Student: The target is a DUF4142 domain-containing protein from the bacterium Pseudohongiella acticola, and the binder is a nanobody. Residues are numbered sequentially along each chain, not by an antibody scheme.
Target sequence: MEDDDMSKDTIDAKDFVEKASAKGIAEIETARMALEEGGPSVVAFARMMIADHTEANDELKAIARRANLEIADDATLMDQAKAMILSVRSGESFDEAYIKNQINAHEQTTNLFERASHSEIPEISAFARQKLPKLHEHLHMANELKARQDASSAH
Starting nanobody: QVQLQESGGGLVQPGGSLRLSCAASGFTFIIPIMGWFRQAPGKEREFVAASITSDGSTNYADSVKGRFTISTDNAKNTVYLQMNSLNSGDTAVYYCAALAKRAGSSFLSGGRIYWGQGTQVTVSS

The two are predicted to dock like this:
Amino acid sequence: MEDDDMSKDTIDAKDFVEKASAKGIAEIETARMALEEGGPSVVAFARMMIADHTEANDELKAIARRANLEIADDATLMDQAKAMILSVRSGESFDEAYIKNQINAHEQTTNLFERASHSEIPEISAFARQKLPKLHEHLHMANELKARQDASSAH
Amino acid sequence: QVQLQESGGGLVQPGGSLRLSCAASGFTFIIPIMGWFRQAPGKEREFVAASITSDGSTNYADSVKGRFTISTDNAKNTVYLQMNSLNSGDTAVYYCAALAKRAGSSFLSGGRIYWGQGTQVTVSS
């Protein structure tokens, strides 16, 4: 039992604001790549990612200012590495990698927001609870796109 | 301008090992991410491995996991790729890559990917 169960159950407000804003930057920037490189269904998904994550990040920024907390300046370095990896792909290879990355990213982001929904800071928990339905919708749509990609690549 | 110089490529028998090096020079930028890509004839350039210089965390393509190890020497601005258990599918030109940004700019809006000229790795009996 070397795992620390406390890390599973909580996230402080400073850590949440930093991680959530960094995830939002990554979503917006990789979606912009998808606007340039993606097929029609990926482009439609990417437009939604830009709109929804920009709105969420703008709301988070306002919360951070009131709470005197710092938002991230950029995506995490791991997400920047994933963007570098994505940037050399094109066509179906790009579409498949982008959607796989979106599933992983939204699984991480929903976990982050689920933990924040229990925050003792009311503005943080309310924000997280408000955004969770849209994040679940995004993840569902990404999985639907993955399923279509898998069906098409059968031939 | 950022310059990347790969070395260590060559001819090796199946099951053999090689160690690639890439030294970065000519910059005042922060290079937070360094990595390796490869390109076989007639194929798209593909990711091999990446390392985050500040904490050493790594990412590998599935096709090389367990066989290849990326590492860094921050004092020399050098990244290494140890390649073990090589097979014919590993034959390619290997490119060093650096993801760098200007001080004070946003990485995704102001960052650049710099590429080395490549080093040939050939696995043949």
How does this starting design sit on the target?

Tutor: It lies mainly across helices, where target residues L77, M78, A81, M84, I85 and V88 offer a greasy surface and Q80 adds a polar spot. From the binder's CDR1, P32 packs on L77 and I33 on L77, Q80 and A81. From CDR2, I52 covers L77 and M78. In CDR3, L99 meets Q80 and M84, F107 lies on Q80 with a backbone hydrogen bond to D74, L108 rests on E29, and I113 reaches M84. Framework residues F37, F47 and W115 add contacts around M84, I85 and V88, while E44 bonds to the backbone of target S90. Poses and verdicts alike come from a computer model, not from the bench.

Student: The first step makes two CDR3 replacements, F107L and S109R. Is this variant worth synthesizing if my goal is tighter binding?

Tutor: Yes, likely: it is predicted to bind far better, and it becomes the incumbent. L107 still packs on the target's Q80 and adds M84, while its backbone hydrogen bond moves from D74 to Q80. S109 had no steady contact; R109 now comes near E29 and D74. A positive charge plausibly suits those two acids, though the step can't say which replacement matters more.

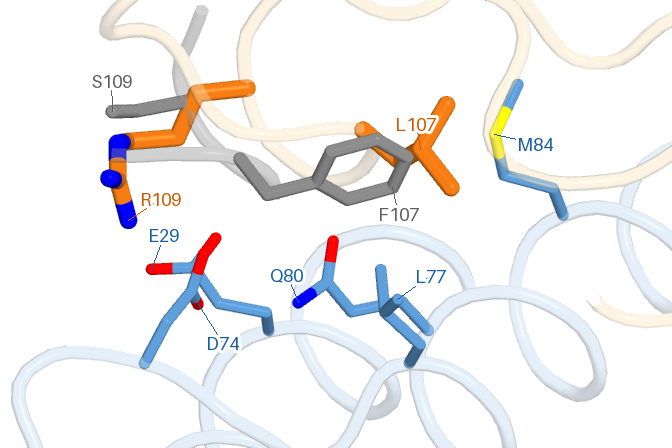
F107L and S109R, with the old side chains in gray, the new ones in orange, and target residues including E29, D74, Q80 and M84 in blue. These views use one predicted model apiece and draw its polar contacts as dashes; the discussion ignores those that don't recur across predictions.

Student: Next come L99R and I113L, both in CDR3. Would this variant bind the target better or worse than the incumbent?

Tutor: Far worse, by prediction, so the incumbent stays. L99 packs on the target's A81 and M84, whereas R99 only skims Q80, A83 and M84. L113 keeps the contact with M84 that I113 had. The pose also shifts, costing L107 its backbone bond to Q80 and its packing on M84. A charged side chain is probably a poor match for the greasy patch under position 99.

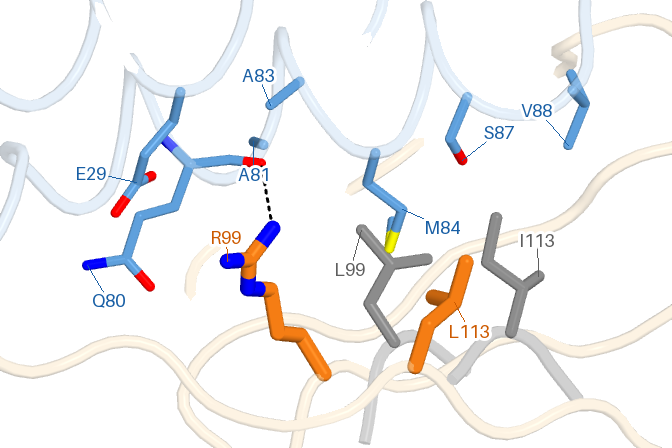
L99R and I113L beside target residues including Q80, A81, M84 and V88.

Student: Now I33T in CDR1 with L107F in CDR3. Does this pair leave binding intact?

Tutor: No, binding is predicted to be badly impaired, and the incumbent is kept. In the incumbent, I33 packs on the target's A81, and L107 holds Q80 and M84. The model gives no trustworthy pose for the variant, so its new contacts are unknown. Threonine is smaller and more polar than isoleucine, which may suit A81 less, but the two replacements can't be separated.

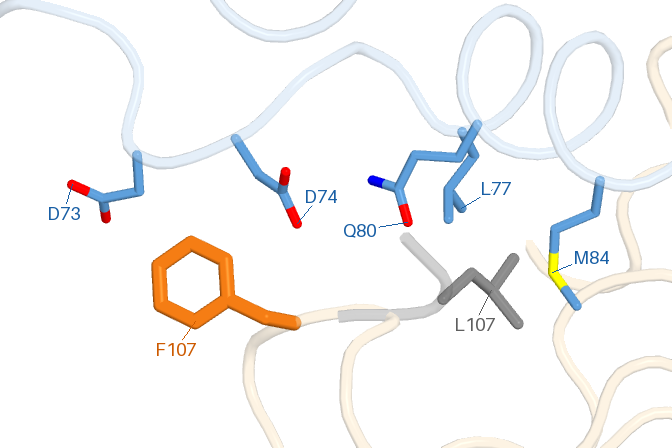
L107F laid onto the earlier design's pose, near target residues D73, D74, L77, Q80 and M84.

Student: The next step pairs L107F with L108G, neighbors in CDR3. Is this variant better, worse, or the same as the incumbent for binding the target?

Tutor: Far worse, the model expects, and the incumbent stands. L107 and L108 both pack on the target's Q80, with L108 also on E29; F107 and G108 hold nothing steadily. The binder shifts, and L99 lets go of A81 and M84. A new salt bridge from the binder's K101 to D74 doesn't make up for it. Glycine has no side chain to pack with, which probably contributes.

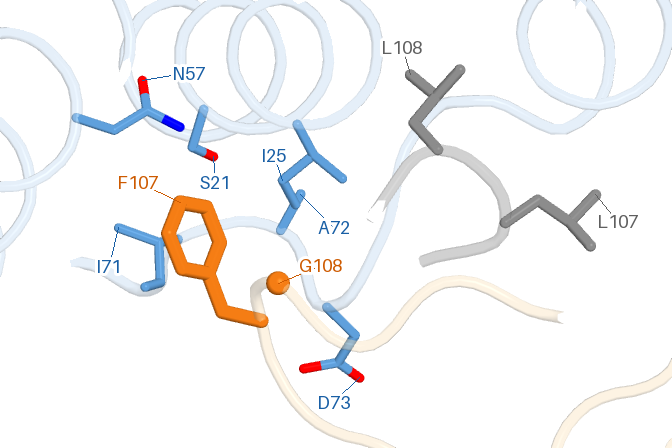
L107F and L108G in the new pose, with the old binder laid over it and target residues including I25, N57 and D73.

Student: Then S57N in CDR2, together with L107F. What is the expected affinity change?

Tutor: A decrease; this variant is predicted to be worse and is not carried forward. N57 grazes the target's M78 just as S57 did. F107 packs on E29, Q80 and A83, but gives up M84 and the backbone bond to Q80. Nearby, the binder's S106 loses its hydrogen bond to D74 and L108 its packing on Q80, while K101 gains a salt bridge with D74. The larger ring probably disturbs its neighbors more than its own contacts repay.

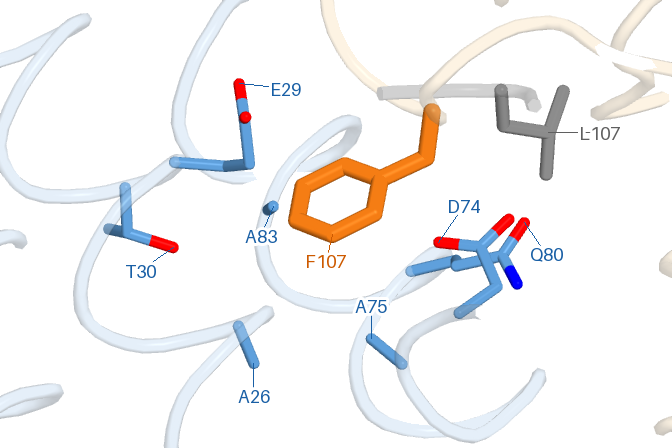
L107F among target residues including E29, D74, Q80 and A83.

Student: Staying in CDR3, the next replacements are L108G and R109F. Is this one worth synthesizing for tighter binding?

Tutor: Probably not, as it is predicted to bind worse, and the incumbent remains. F109 packs widely, on the target's A26, E29, A75, Q80 and A83, where R109 only brushed E29 and D74. But G108 swaps side-chain packing on E29 and Q80 for a backbone hydrogen bond to Q80, L99 loses A81, and L107 loses M84. The likely lesson is that new aromatic contact doesn't guarantee a net gain.

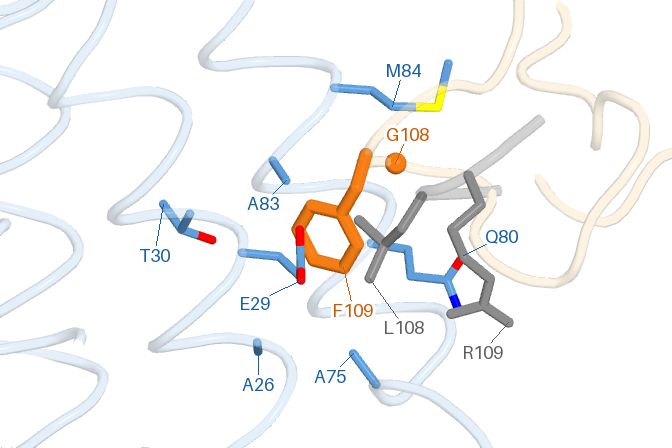
R109F and L108G in the new pose, with the old binder laid over it and target residues including A26, E29, Q80 and M84.

Student: I52V in CDR2 and L99E in CDR3 are next. Would they bind better or worse than the incumbent?

Tutor: Far worse, according to the prediction, so nothing changes in the incumbent. I52 packs on the target's L77 and M78, and L99 on A81 and M84. No reliable pose comes back for the variant, so what V52 and E99 touch is unknown. Valine is only slightly smaller than isoleucine; the negative charge at 99 looks the likelier problem, though the step doesn't isolate it.

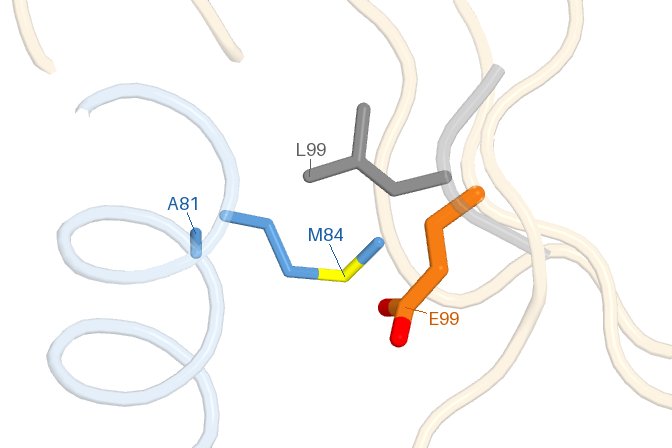
L99E laid onto the earlier design's pose, near target residues A81 and M84.

Student: What about I33W in CDR1 with G111M in CDR3? Does that leave binding intact?

Tutor: No, the model predicts a large loss, and the incumbent stays. I33 packs on the target's A81, while G111 merely grazes M84. Again there is no dependable pose to read. Tryptophan may be too bulky for the space I33 fills, but G111M could share the blame.

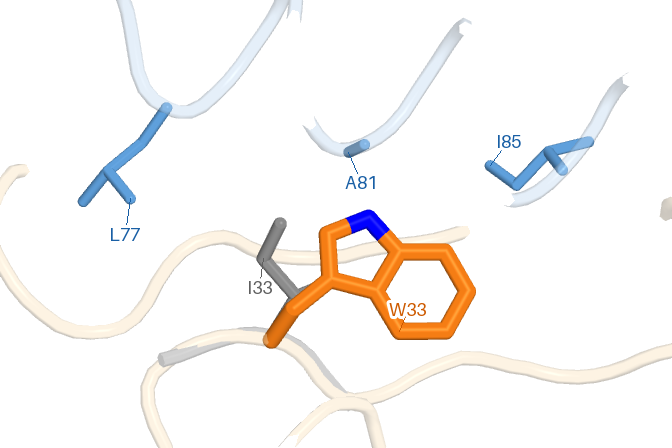
I33W laid onto the earlier design's pose, near target residues L77, A81 and I85.

Student: The next step takes S57L in CDR2 and R112N in CDR3. Better, worse, or the same as the incumbent?

Tutor: About the same, by prediction, so the incumbent is retained. Position 57 still only grazes the target's M78, and position 112 still only grazes M84. The binder's E44 gains a salt bridge with the target's R89, without a visible predicted benefit. Both positions probably sit too lightly on the target for these changes to count.

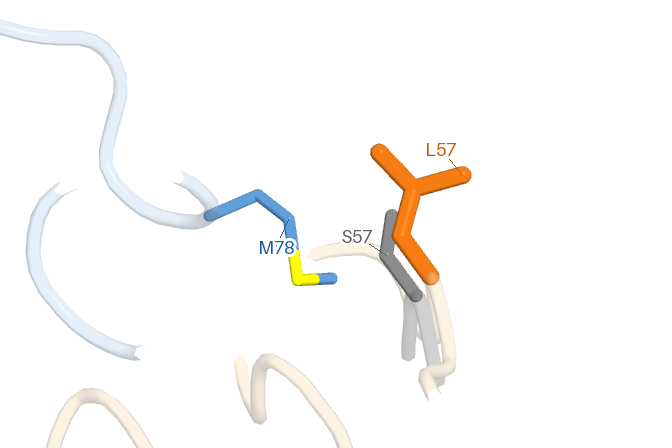
S57L beside target residue M78.

Student: Next, S57N in CDR2 joins L99F in CDR3. What is the expected affinity change?

Tutor: An increase: the pair is predicted to bind better and becomes the new incumbent. N57 has the same light touch on the target's M78 as S57. F99 keeps the packing on M84 and trades A81 for I85. A large, greasy ring plausibly suits this patch, though S57N came along and can't be ruled out as a contributor.

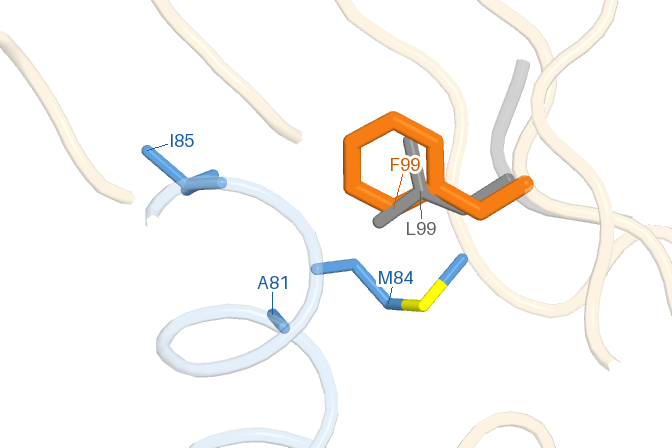
L99F beside target residues A81, M84 and I85.

Student: Now P32I in CDR1 and R109M in CDR3. Worth synthesizing?

Tutor: Probably not; binding is predicted to be far worse, and the incumbent holds. P32 packs on the target's L77. R109 now packs on E29 and forms salt bridges with both E29 and D74. The variant yields no trustworthy pose, but methionine has no charge to offer those acids, which may explain part of the drop. P32I may matter too.

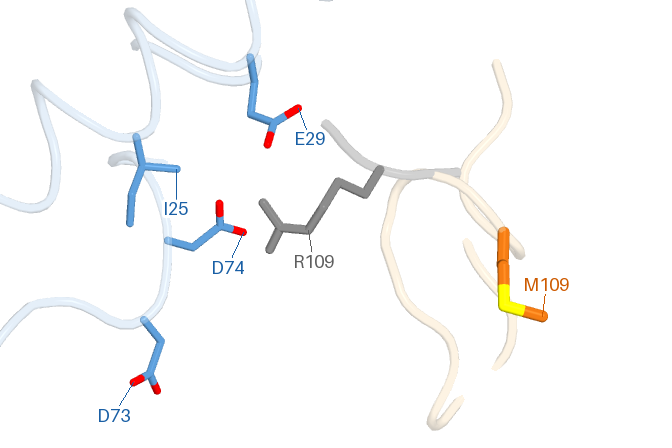
R109M laid onto the earlier design's pose, near target residues I25, E29, D73 and D74.

Student: I33T returns in CDR1, this time with S106P in CDR3. Better or worse than the incumbent?

Tutor: Far worse, the model predicts, so neither is kept. I33 packs on the target's A81, and S106 hydrogen-bonds to D74. The model can't place this variant with confidence, so the fate of those contacts is open. Proline's side chain can't form the hydrogen bond that serine's can, a likely handicap, but I33T is again part of a pair.

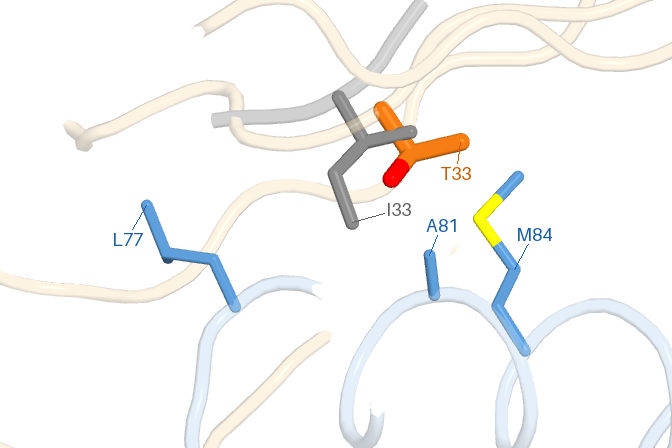
I33T near target residues L77, A81 and M84.

Student: Then T58H in CDR2 with R112L in CDR3. Is binding left intact?

Tutor: Yes, it is predicted to be essentially untouched, and the incumbent stays. H58 grazes the target's M78 as T58 did, and L112 grazes M84 as R112 did. The binder's R109 loses its salt bridge with D74, yet no cost appears, and the contacts don't explain why.

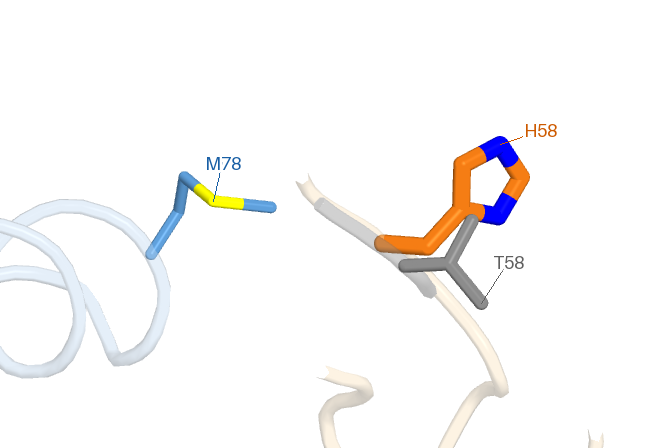
T58H beside target residue M78.

Student: Two CDR2 replacements follow, S54Y and N57Q. Better, worse, or the same?

Tutor: The same, or close to it, by prediction; the incumbent is unchanged. Y54 touches the target's L77 as lightly as S54 did, despite its size. Q57 now packs on M78, which N57 only grazed. That small extra contact is probably too minor to register.

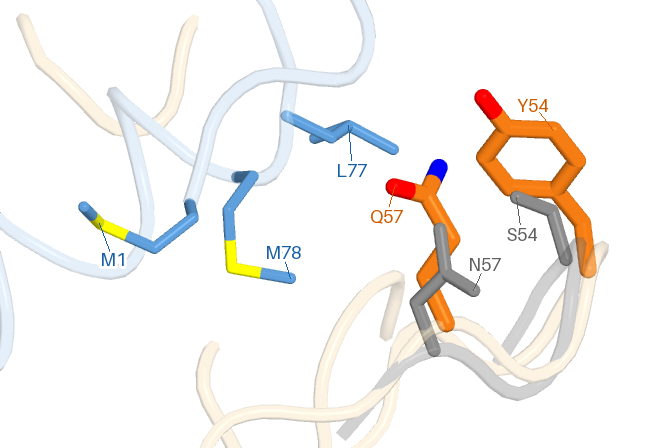
S54Y and N57Q near target residues M1, L77 and M78.

Student: T58Y in CDR2 and I113V in CDR3 come next. What affinity change is expected?

Tutor: A large decrease, in the model's view, so the incumbent stands. I113 packs on the target's M84, but V113 only skims M84 and V88. Y58 loses even the faint touch T58 had on M78, and F99 loses I85. New packing by I52 on A81 and N57 on M78 doesn't compensate. Valine is smaller than isoleucine and likely fills this spot less well, though T58Y may contribute.

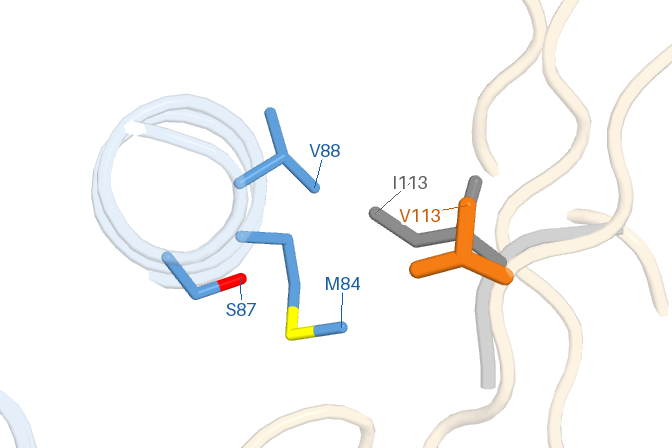
I113V near target residues M84, S87 and V88.

Student: Now N59L in CDR2 and L108I in CDR3. Is this worth synthesizing for tighter binding?

Tutor: Yes, likely: the pair is predicted to bind better, and it becomes the incumbent. N59 only brushed the target's M78, K82 and I85; L59 packs properly on M78 and K82. I108 keeps L108's packing on E29 and Q80, adds A83, and gains a backbone hydrogen bond to Q80. S106 also gains a hydrogen bond to Q80. Leucine's greasy side chain probably suits M78 better than polar asparagine, but the pair shares the credit.

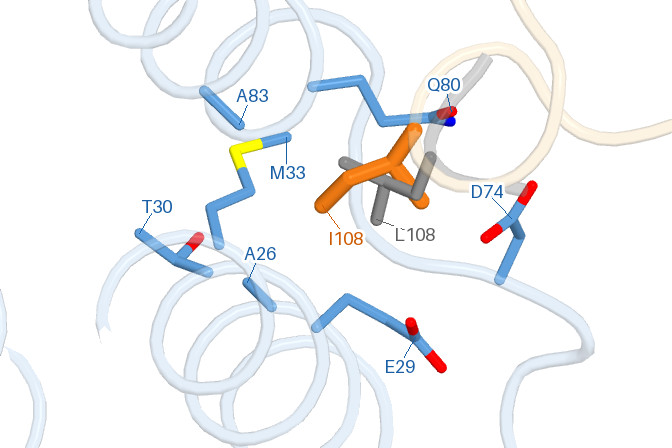
L108I among target residues including E29, D74, Q80 and A83.

Student: Next are L107F and R109F, both in CDR3. Would they bind better or worse than the incumbent?

Tutor: Neither; the prediction is about the same, so the incumbent is kept. The pose shifts. F107 packs on the target's A26, E29, A75, Q80 and A83, but loses M84 and the backbone bond to Q80. F109 has no steady contact, so R109's salt bridges with E29 and D74 vanish, as do S106's hydrogen bonds. I33 gains Q80 and M84, and K101 gains a salt bridge with D74. Gains and losses probably offset each other.

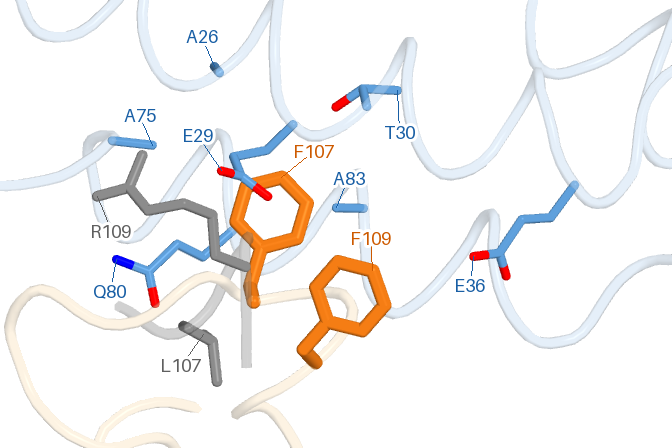
L107F and R109F in the new pose, with the old binder laid over it and target residues including A26, E29, Q80 and A83.

Student: And S106E with I108F, also in CDR3? Does that leave binding intact?

Tutor: No, it is predicted to impair binding, and the incumbent stays. S106 hydrogen-bonds to the target's D74 and Q80; E106 holds nothing steadily. F108 packs on A26, E29 and A83 but loses both contacts with Q80. L107 also loses its backbone bond to Q80 and its packing on M84, and R109 its salt bridge with D74. A negative charge near D74 is a likely misfit, though I108F may do harm as well.

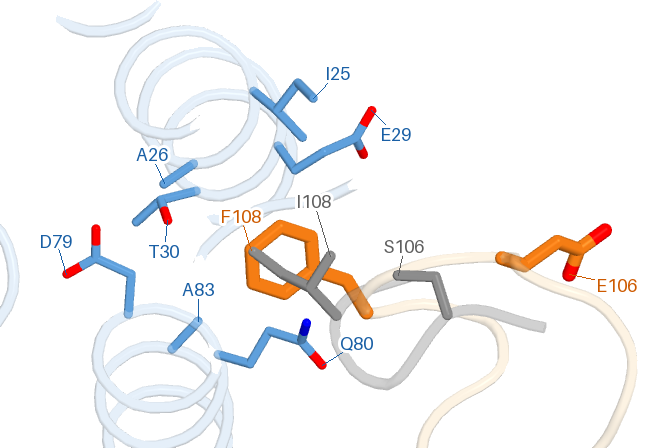
S106E and I108F near target residues including A26, E29, Q80 and A83.

Student: So which design finishes on top?

Tutor: The one carrying N59L and L108I on top of the earlier gains. It is predicted to bind far better than the starting design, in a pose the model holds with confidence.
Final nanobody: QVQLQESGGGLVQPGGSLRLSCAASGFTFIIPIMGWFRQAPGKEREFVAASITSDGNTLYADSVKGRFTISTDNAKNTVYLQMNSLNSGDTAVYYCAAFAKRAGSSLIRGGRIYWGQGTQVTVSS

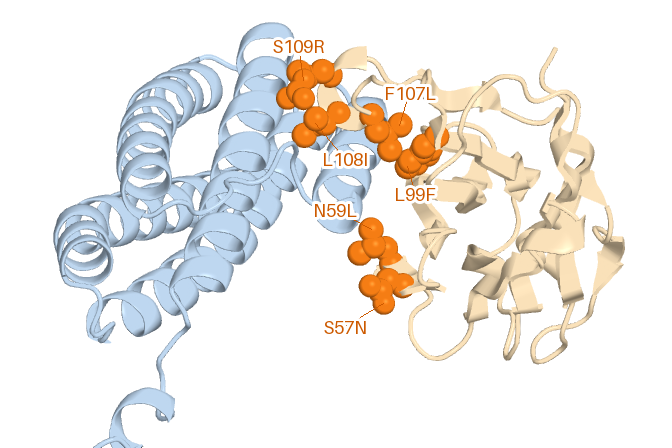
The whole final complex, with the target in pale blue, the binder in pale orange, and side chains that differ from the start as orange spheres.

Student: What, then, does this target want from a binder?

Tutor: The predictions favor a greasy core against the target's helices. At 99, a large uncharged side chain looks best: phenylalanine came with a gain, arginine and glutamate with heavy losses. Isoleucine is the safest choice at 33 and 113, since every step that changed either one fell far behind, always with a partner replacement. P32 and I52 also look worth keeping, on the evidence of one paired step each. Leucine at 59 is favored for covering M78 and K82.

Around Q80, E29 and D74, the predictions favor a mixed surface. Position 108 wants a branched greasy side chain, isoleucine or leucine; the steps with glycine or phenylalanine there all lost. Leucine at 107 is the better-supported choice, although phenylalanine held level in one combination. Serine at 106 can hydrogen-bond, and both steps replacing it lost. Arginine at 109 suits the two acids, but it isn't strictly required, because one variant without it came out even.

Positions 54, 57 and 112 tolerate change and offer little leverage; 58 accepts histidine, while tyrosine there appeared only in a losing pair. What to avoid, then, is charge at 99, lost side-chain packing at 108, and the assumption that a bigger ring always helps.